The target is a polymerase beta nucleotidyltransferase domain-containing protein from Clostridia.

Target sequence: MDIQSLCQKLSPVFESYGVSCCYLFGSRAGENYYHDSDIDLAVVFDNYSPEKHNLNLEIEIQDTVSEILAPLEVDLLFLQKAPIYLRFTVIKNGKVIYCSNEDFRTDFEDITIRDYLDFKPVLDMYYREMAEELIEKNGGRI

Starting minibinder: SERARNHKFFALAVITVVLHAEISALLRKTRALPKGSPEAREVRRQAHEVQAMTDAFDEMYIEARQ

All structures and binding outcomes described here are computed predictions, and none has been measured.

## Step 1: S24R

The binder bearing S24R is predicted to stick to the target far better than the starting design. Ser24, in binder helix 1, has no lasting contact. Arginine lies against the target's Asp75 and Leu77 and forms a salt bridge with Asp75, so its reach and charge probably both help. Although binder Gln51 loses its contacts with target Leu55 and Lys81, the mutation is kept.

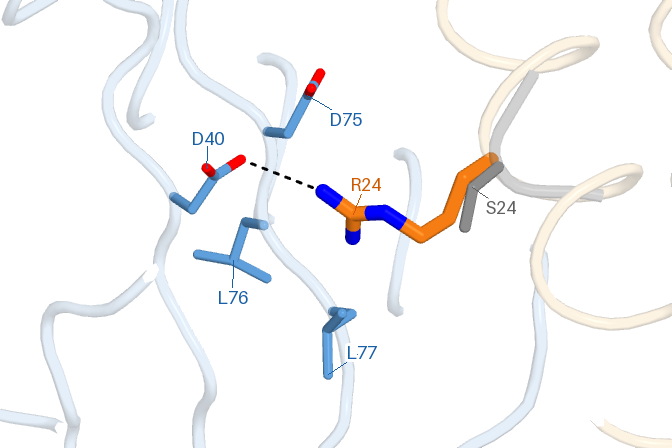
S24R beside target Asp75, Leu76 and Leu77, with the old side chain gray, the new one orange and target residues blue. Dashes in these pictures mark polar contacts in a single prediction; the discussion ignores those that don't recur across predictions.

## Step 2: H7W+A47S

Once H7W+A47S is introduced, the design becomes a weaker binder in the prediction. Binder His7 hydrogen bonds to target Glu129, whereas tryptophan rests on target Tyr126 instead. Position 47, in binder helix 2, only grazes target Leu55 as either alanine or serine. The effects cannot be separated, and neither mutation is kept.

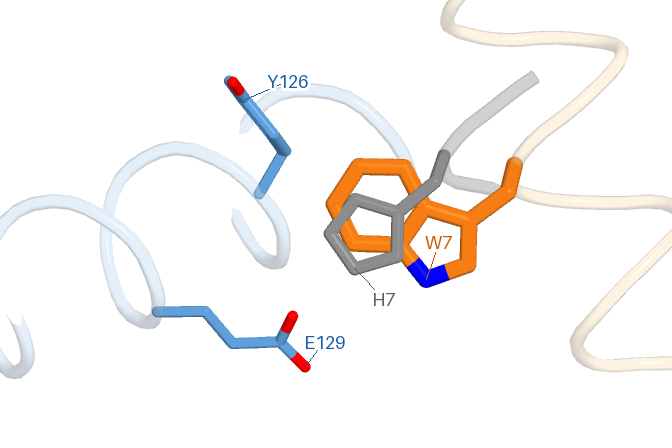
H7W with target Tyr126 and Glu129.

## Step 3: R31E

If R31E is made, binding is expected to be far poorer. Arg31, in binder helix 1, lies against target Gln62, hydrogen bonds to it and forms a salt bridge with target Asp75. The variant cannot be placed reliably on the target, so repulsion between glutamate and Asp75 is only a plausible explanation. Arginine stays.

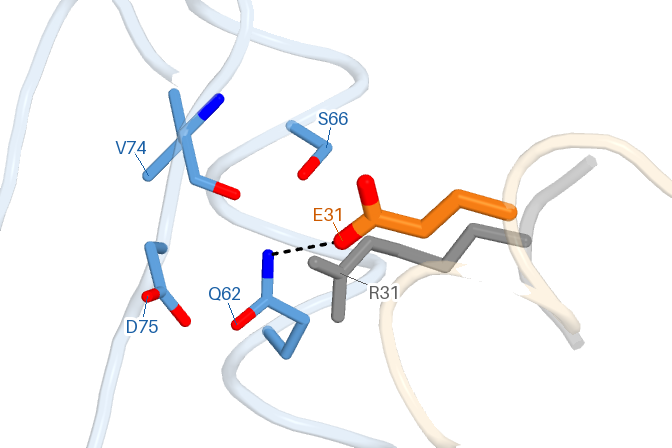
R31E with target Gln62, Val74 and Asp75.

## Step 4: L27Y

With L27Y in place, the binder is predicted to underperform the best design so far by a wide margin. Leu27, in binder helix 1, makes a hydrophobic contact with target Ile59. A larger ring with a polar tip may not fit here, though no dependable model of the complex emerges to confirm this. Leucine is retained.

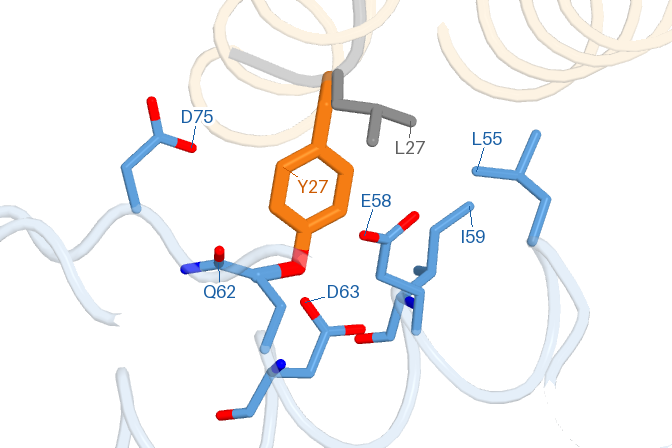
L27Y among target Leu55, Glu58, Ile59 and Gln62.

## Step 5: R31S+Y61W

The binder bearing R31S+Y61W is predicted to hold the target far less well, and the pair is dropped. Serine gives up binder Arg31's hydrogen bond and salt bridge, merely brushing target Gln62 and Asp63. In binder helix 2, Tyr61 skims target Ile84 and Phe119, and tryptophan skims only Ile84. Losing arginine seems the likelier cause, but neither mutation is tested alone.

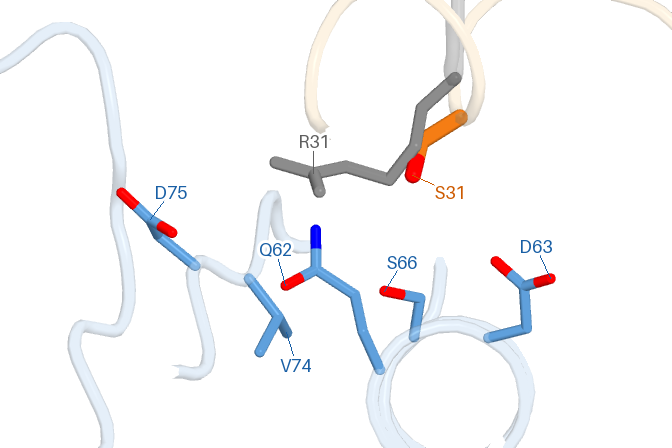
R31S with target Gln62, Asp63 and Asp75.

## Step 6: A13I

Once A13I is introduced, modelled binding becomes neither appreciably tighter nor weaker. Ala13, in binder helix 1, already sits against target Phe119. Isoleucine meets the same ring and finds no new partner, which suggests room for bulk but little reward for it. Alanine stays.

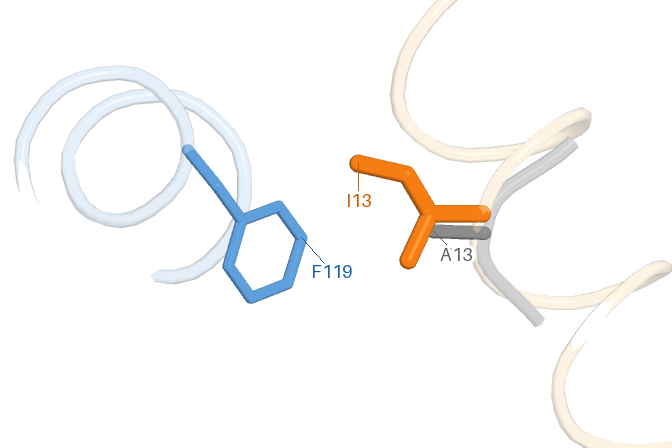
A13I beside target Phe119.

## Step 7: T54Y

If T54Y is made, binding is expected to be better. Thr54, in binder helix 2, has no regular partner on the target. Tyrosine lies against target Lys81 and Pro83 and hydrogen bonds to the Lys81 backbone, a role suited to a long ring ending in a hydroxyl.

Elsewhere, binder Gln51 regains target Leu55, while binder Val17 loses target Tyr85. Binder Arg65 gives up a salt bridge to target Asp118 and nears the like-charged target Arg87. The gains apparently outweigh these costs, and T54Y is carried forward.

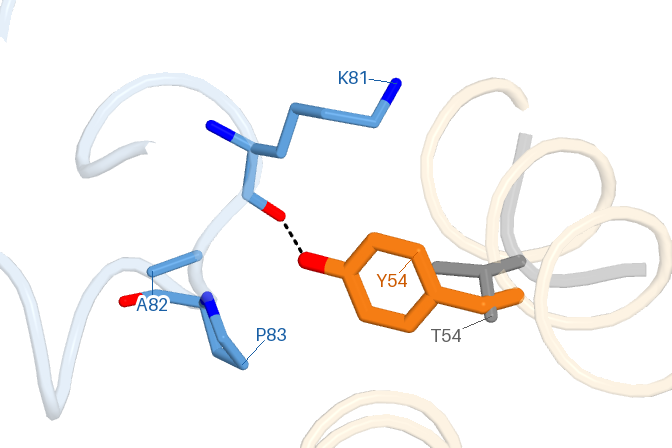
T54Y with target Lys81, Ala82 and Pro83.

## Step 8: R31K

With R31K in place, the binder falls short of the best design so far in predicted binding. Lysine hydrogen bonds to the backbone of target Val74 but reproduces none of arginine's contacts with target Gln62 and Asp75. Binder Leu27 also loses target Leu55. Charge alone seems insufficient without the broad guanidinium group, so arginine stays.

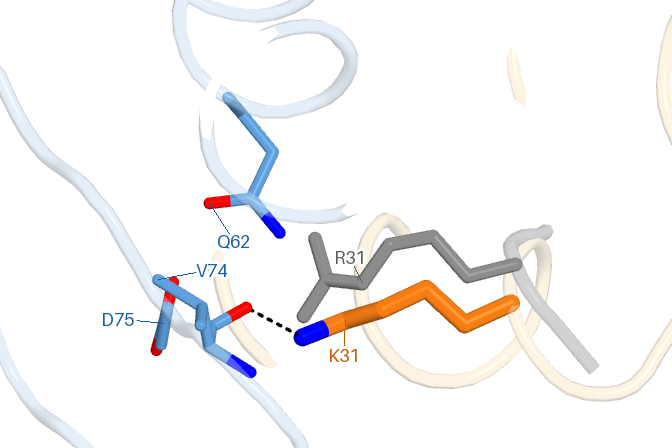
R31K with target Gln62, Val74 and Asp75.

## Step 9: R44W

The binder bearing R44W is predicted to stick less well than the best design so far. Arg44, in binder helix 2, rests on target Ile59, while tryptophan spreads over target Leu55, Asn56 and Ile59. However, binder His48 loses its hydrogen bond to Asn56, which may cost more than the wider packing returns. The mutation is dropped.

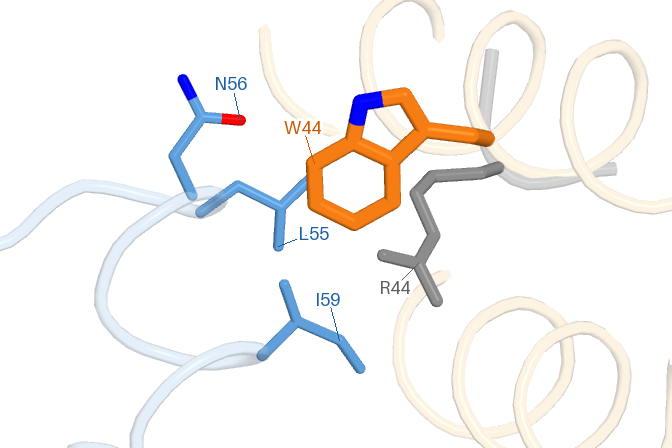
R44W with target Leu55, Asn56 and Ile59.

## Step 10: H20E

Once H20E is introduced, the design is computed to be a far weaker binder. His20, in binder helix 1, sits against the target loop at Ala82 and Pro83. Glutamate keeps Pro83 and hydrogen bonds to target Tyr34 but loses Ala82, and binder Leu27 parts from target Leu55. A charge is probably costly against this nonpolar stretch of loop. Histidine is retained.

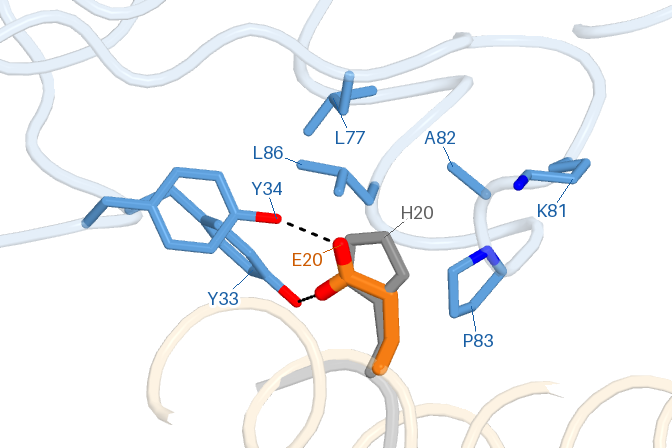
H20E with target Tyr34, Ala82 and Pro83.

## Step 11: F9I+T30L

If F9I+T30L is made, binding is predicted to improve. Both sites lie in binder helix 1. Ile9 touches target Phe119 and Val122, as phenylalanine does, while Leu30 reaches target Ile59 where threonine has no stable contact. Binder Lys35 gains a salt bridge to target Asp63 and binder Tyr61 settles on Phe119, although binder Arg28 and Arg65 lose salt bridges to target Asp75 and Asp115, respectively.

The new hydrophobic contact is an appealing explanation, but the credit belongs to the pair. Both mutations are carried forward.

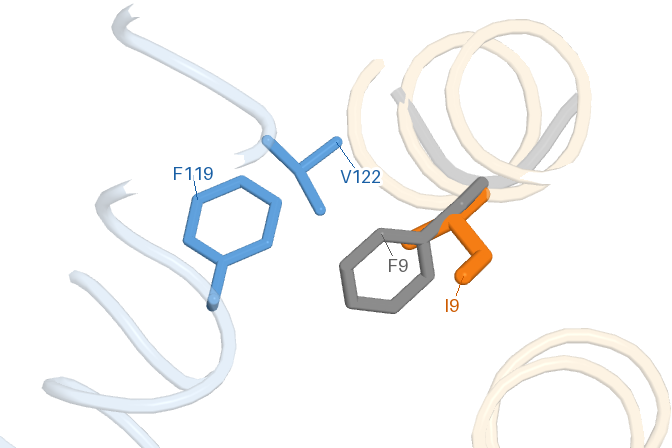
F9I with target Phe119 and Val122.

## Step 12: A47R+Y61E

With A47R+Y61E in place, the binder is predicted to fall far behind the best design so far. Binder Ala47 lies at the fringe of target Leu55, and binder Tyr61 rests on target Phe119. Arginine might crowd the first site, or glutamate might spoil the aromatic contact at the second, but the variant's placement is too uncertain to tell. Neither is kept.

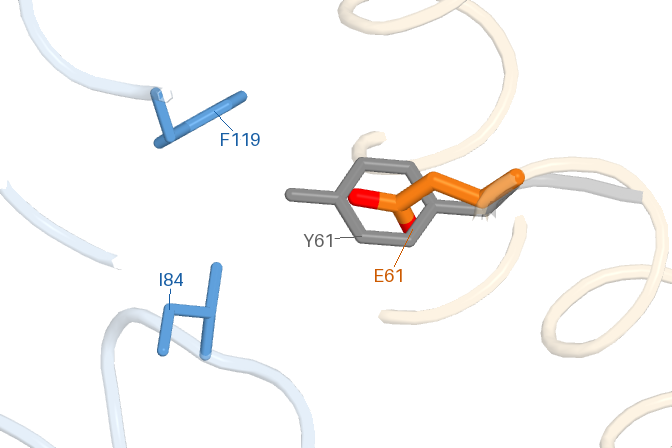
Y61E laid onto the earlier design's pose, with target Ile84 and Phe119.

## Step 13: H7Y

The binder bearing H7Y is predicted to stick about as well as the best design so far. By this stage, binder His7 has no persistent contact. Tyrosine touches target Glu129 and hydrogen bonds to it, perhaps gaining little because water can serve the same role. The mutation is not adopted.

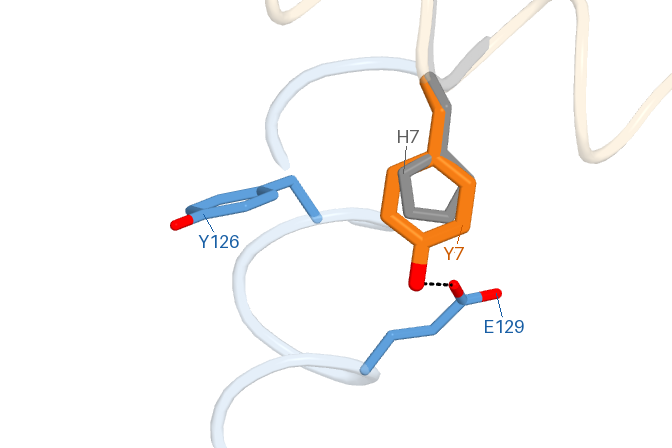
H7Y with target Tyr126 and Glu129.

## Step 14: H7R

Once H7R is introduced, computed binding is essentially unchanged. Unlike histidine, arginine lies along target Tyr126 and forms a salt bridge with target Glu133, and binder Arg65 pairs again with target Asp115. Together with H7Y, this suggests that new contacts at binder position 7 add little. Histidine stays.

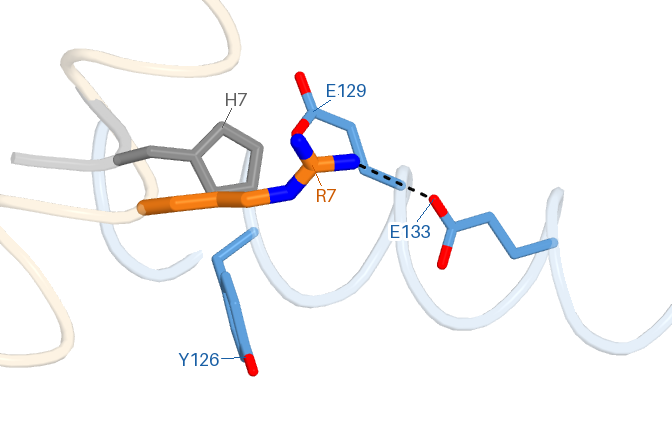
H7R with target Tyr126, Glu129 and Glu133.

## Step 15: H20V

If H20V is made, binding is expected to be poorer. Valine keeps histidine's contact with target Pro83 but misses Ala82. Binder Arg24 also shifts, leaving target Glu58 and the Leu76 backbone for target Asp40. A nonpolar side chain is apparently not enough if it is short, and the mutation is dropped.

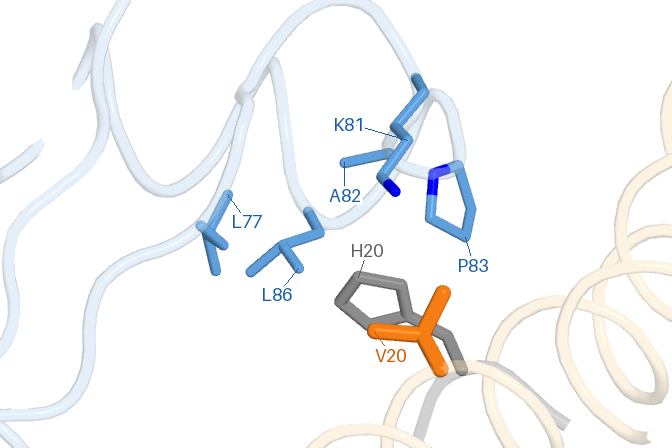
H20V with target Ala82, Pro83 and Leu86.

## Step 16: Y54I

With Y54I in place, the binder is predicted to underperform the best design so far. Isoleucine finds no lasting partner, forfeiting tyrosine's backbone hydrogen bond and its fit against target Lys81 and Pro83. Binder Ile9 and Tyr61 also lose target Phe119. Like threonine, isoleucine is probably too short to reach the loop, so tyrosine stays.

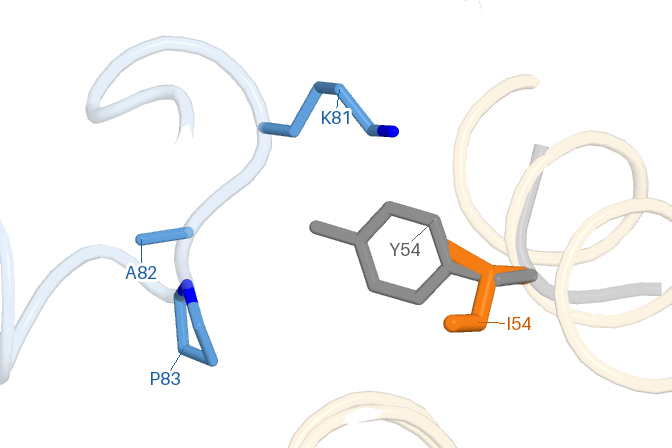
Y54I with target Lys81, Ala82 and Pro83.

## Step 17: R3K

The binder bearing R3K is predicted to hold the target about as well as the best design so far. Arg3, near the start of binder helix 1, forms a salt bridge with target Glu129, which lysine hardly reaches. This ion pair therefore seems to contribute little. The mutation is not adopted.

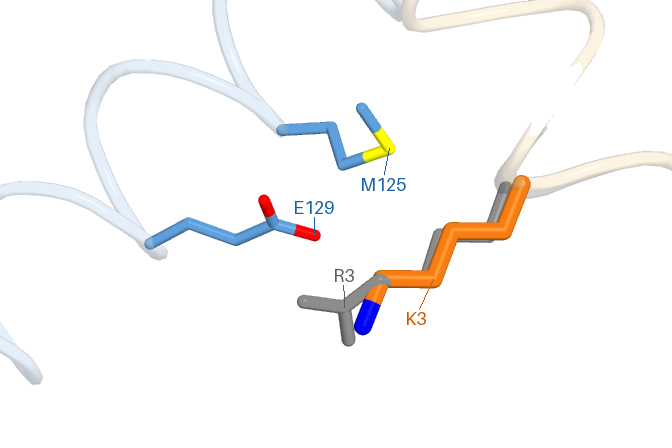
R3K with target Met125 and Glu129.

## Step 18: H20N+K35D

Once H20N+K35D is introduced, the design becomes a weaker binder in the model. Binder Asn20 keeps target Pro83 but loses Ala82, and binder Arg24 shifts as it does with H20V. In the binder's loop, replacing Lys35 with aspartate removes the salt bridge to target Asp63. Either loss could matter, and both mutations are dropped.

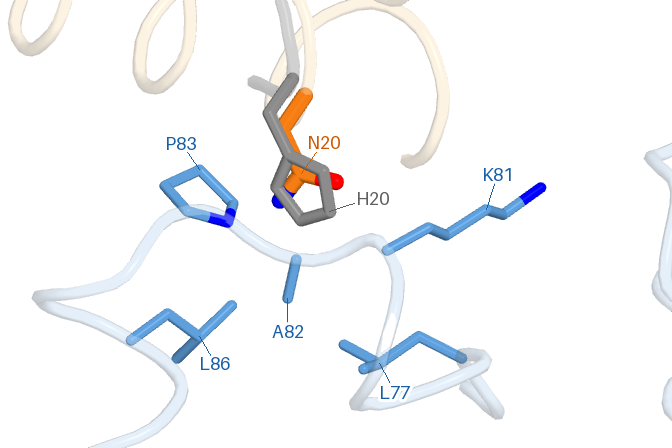
H20N with target Ala82, Pro83 and Leu86.

## Step 19: H20Y

If H20Y is made, binding is expected to be comparable. Tyrosine preserves histidine's contacts with target Ala82 and Pro83 and extends to target Tyr34 and Leu86. Set beside glutamate, valine and asparagine, this suggests that a ring spanning Ala82 and Pro83 is what counts, with further reach adding little. Histidine is retained.

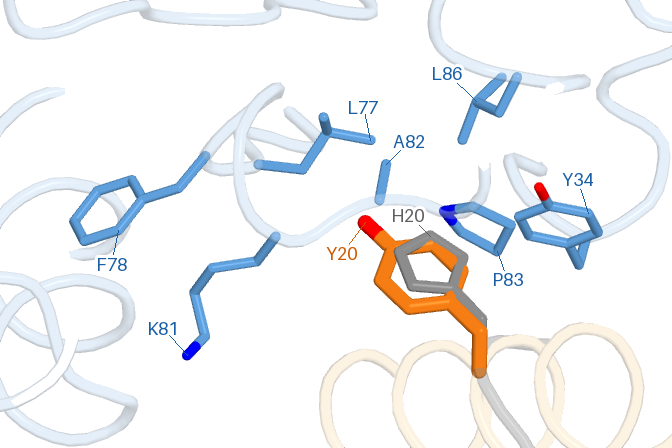
H20Y with target Tyr34, Ala82, Pro83 and Leu86.

## What the target asks of a binder

The best design overall is that of step 11. It carries F9I+S24R+T30L+T54Y and is predicted to bind far better than the starting design, with a confidently modelled interface.

Final sequence: SERARNHKIFALAVITVVLHAEIRALLRKLRALPKGSPEAREVRRQAHEVQAMYDAFDEMYIEARQ

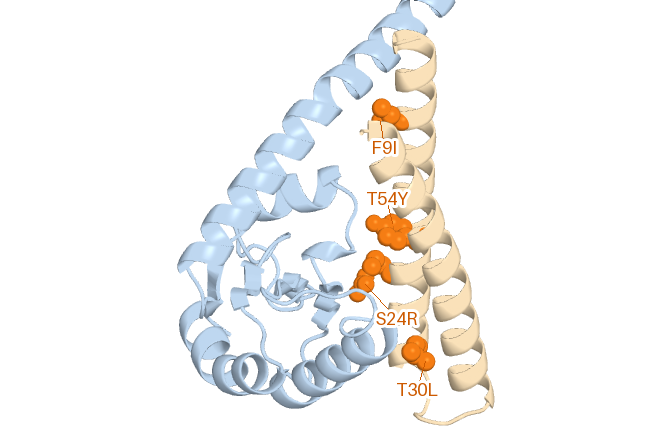
The whole final complex, with the target pale blue, the binder pale orange and side chains that differ from the start as orange spheres.

The predictions favor arginine at binder positions 24 and 31, facing an acidic part of the target. In the final model, the first engages target Glu58, Leu77 and the Leu76 backbone, and the second holds target Gln62 and Asp75. Against the target loop from Lys81 to Pro83, they favor rings: histidine or tyrosine at binder position 20, and tyrosine at 54.

The target's Leu55 and Ile59 appear to suit leucine at binder position 27. Binder Leu30 adds to that patch, although its benefit is seen only together with F9I. Binder Ile9, Phe10, Ala13 and Tyr61 cover the target's hydrophobic surface from Phe119 to Tyr126, while binder positions 3, 7 and 13 tolerate the single mutations tried without gain.

The predictions disfavor replacing binder Arg31, even with lysine, as well as acidic or short side chains at position 20, short branched ones at 54, tyrosine at 27 and tryptophan at 44. On the whole, they reward giving an idle position enough reach to meet the target while preserving the main contacts already there.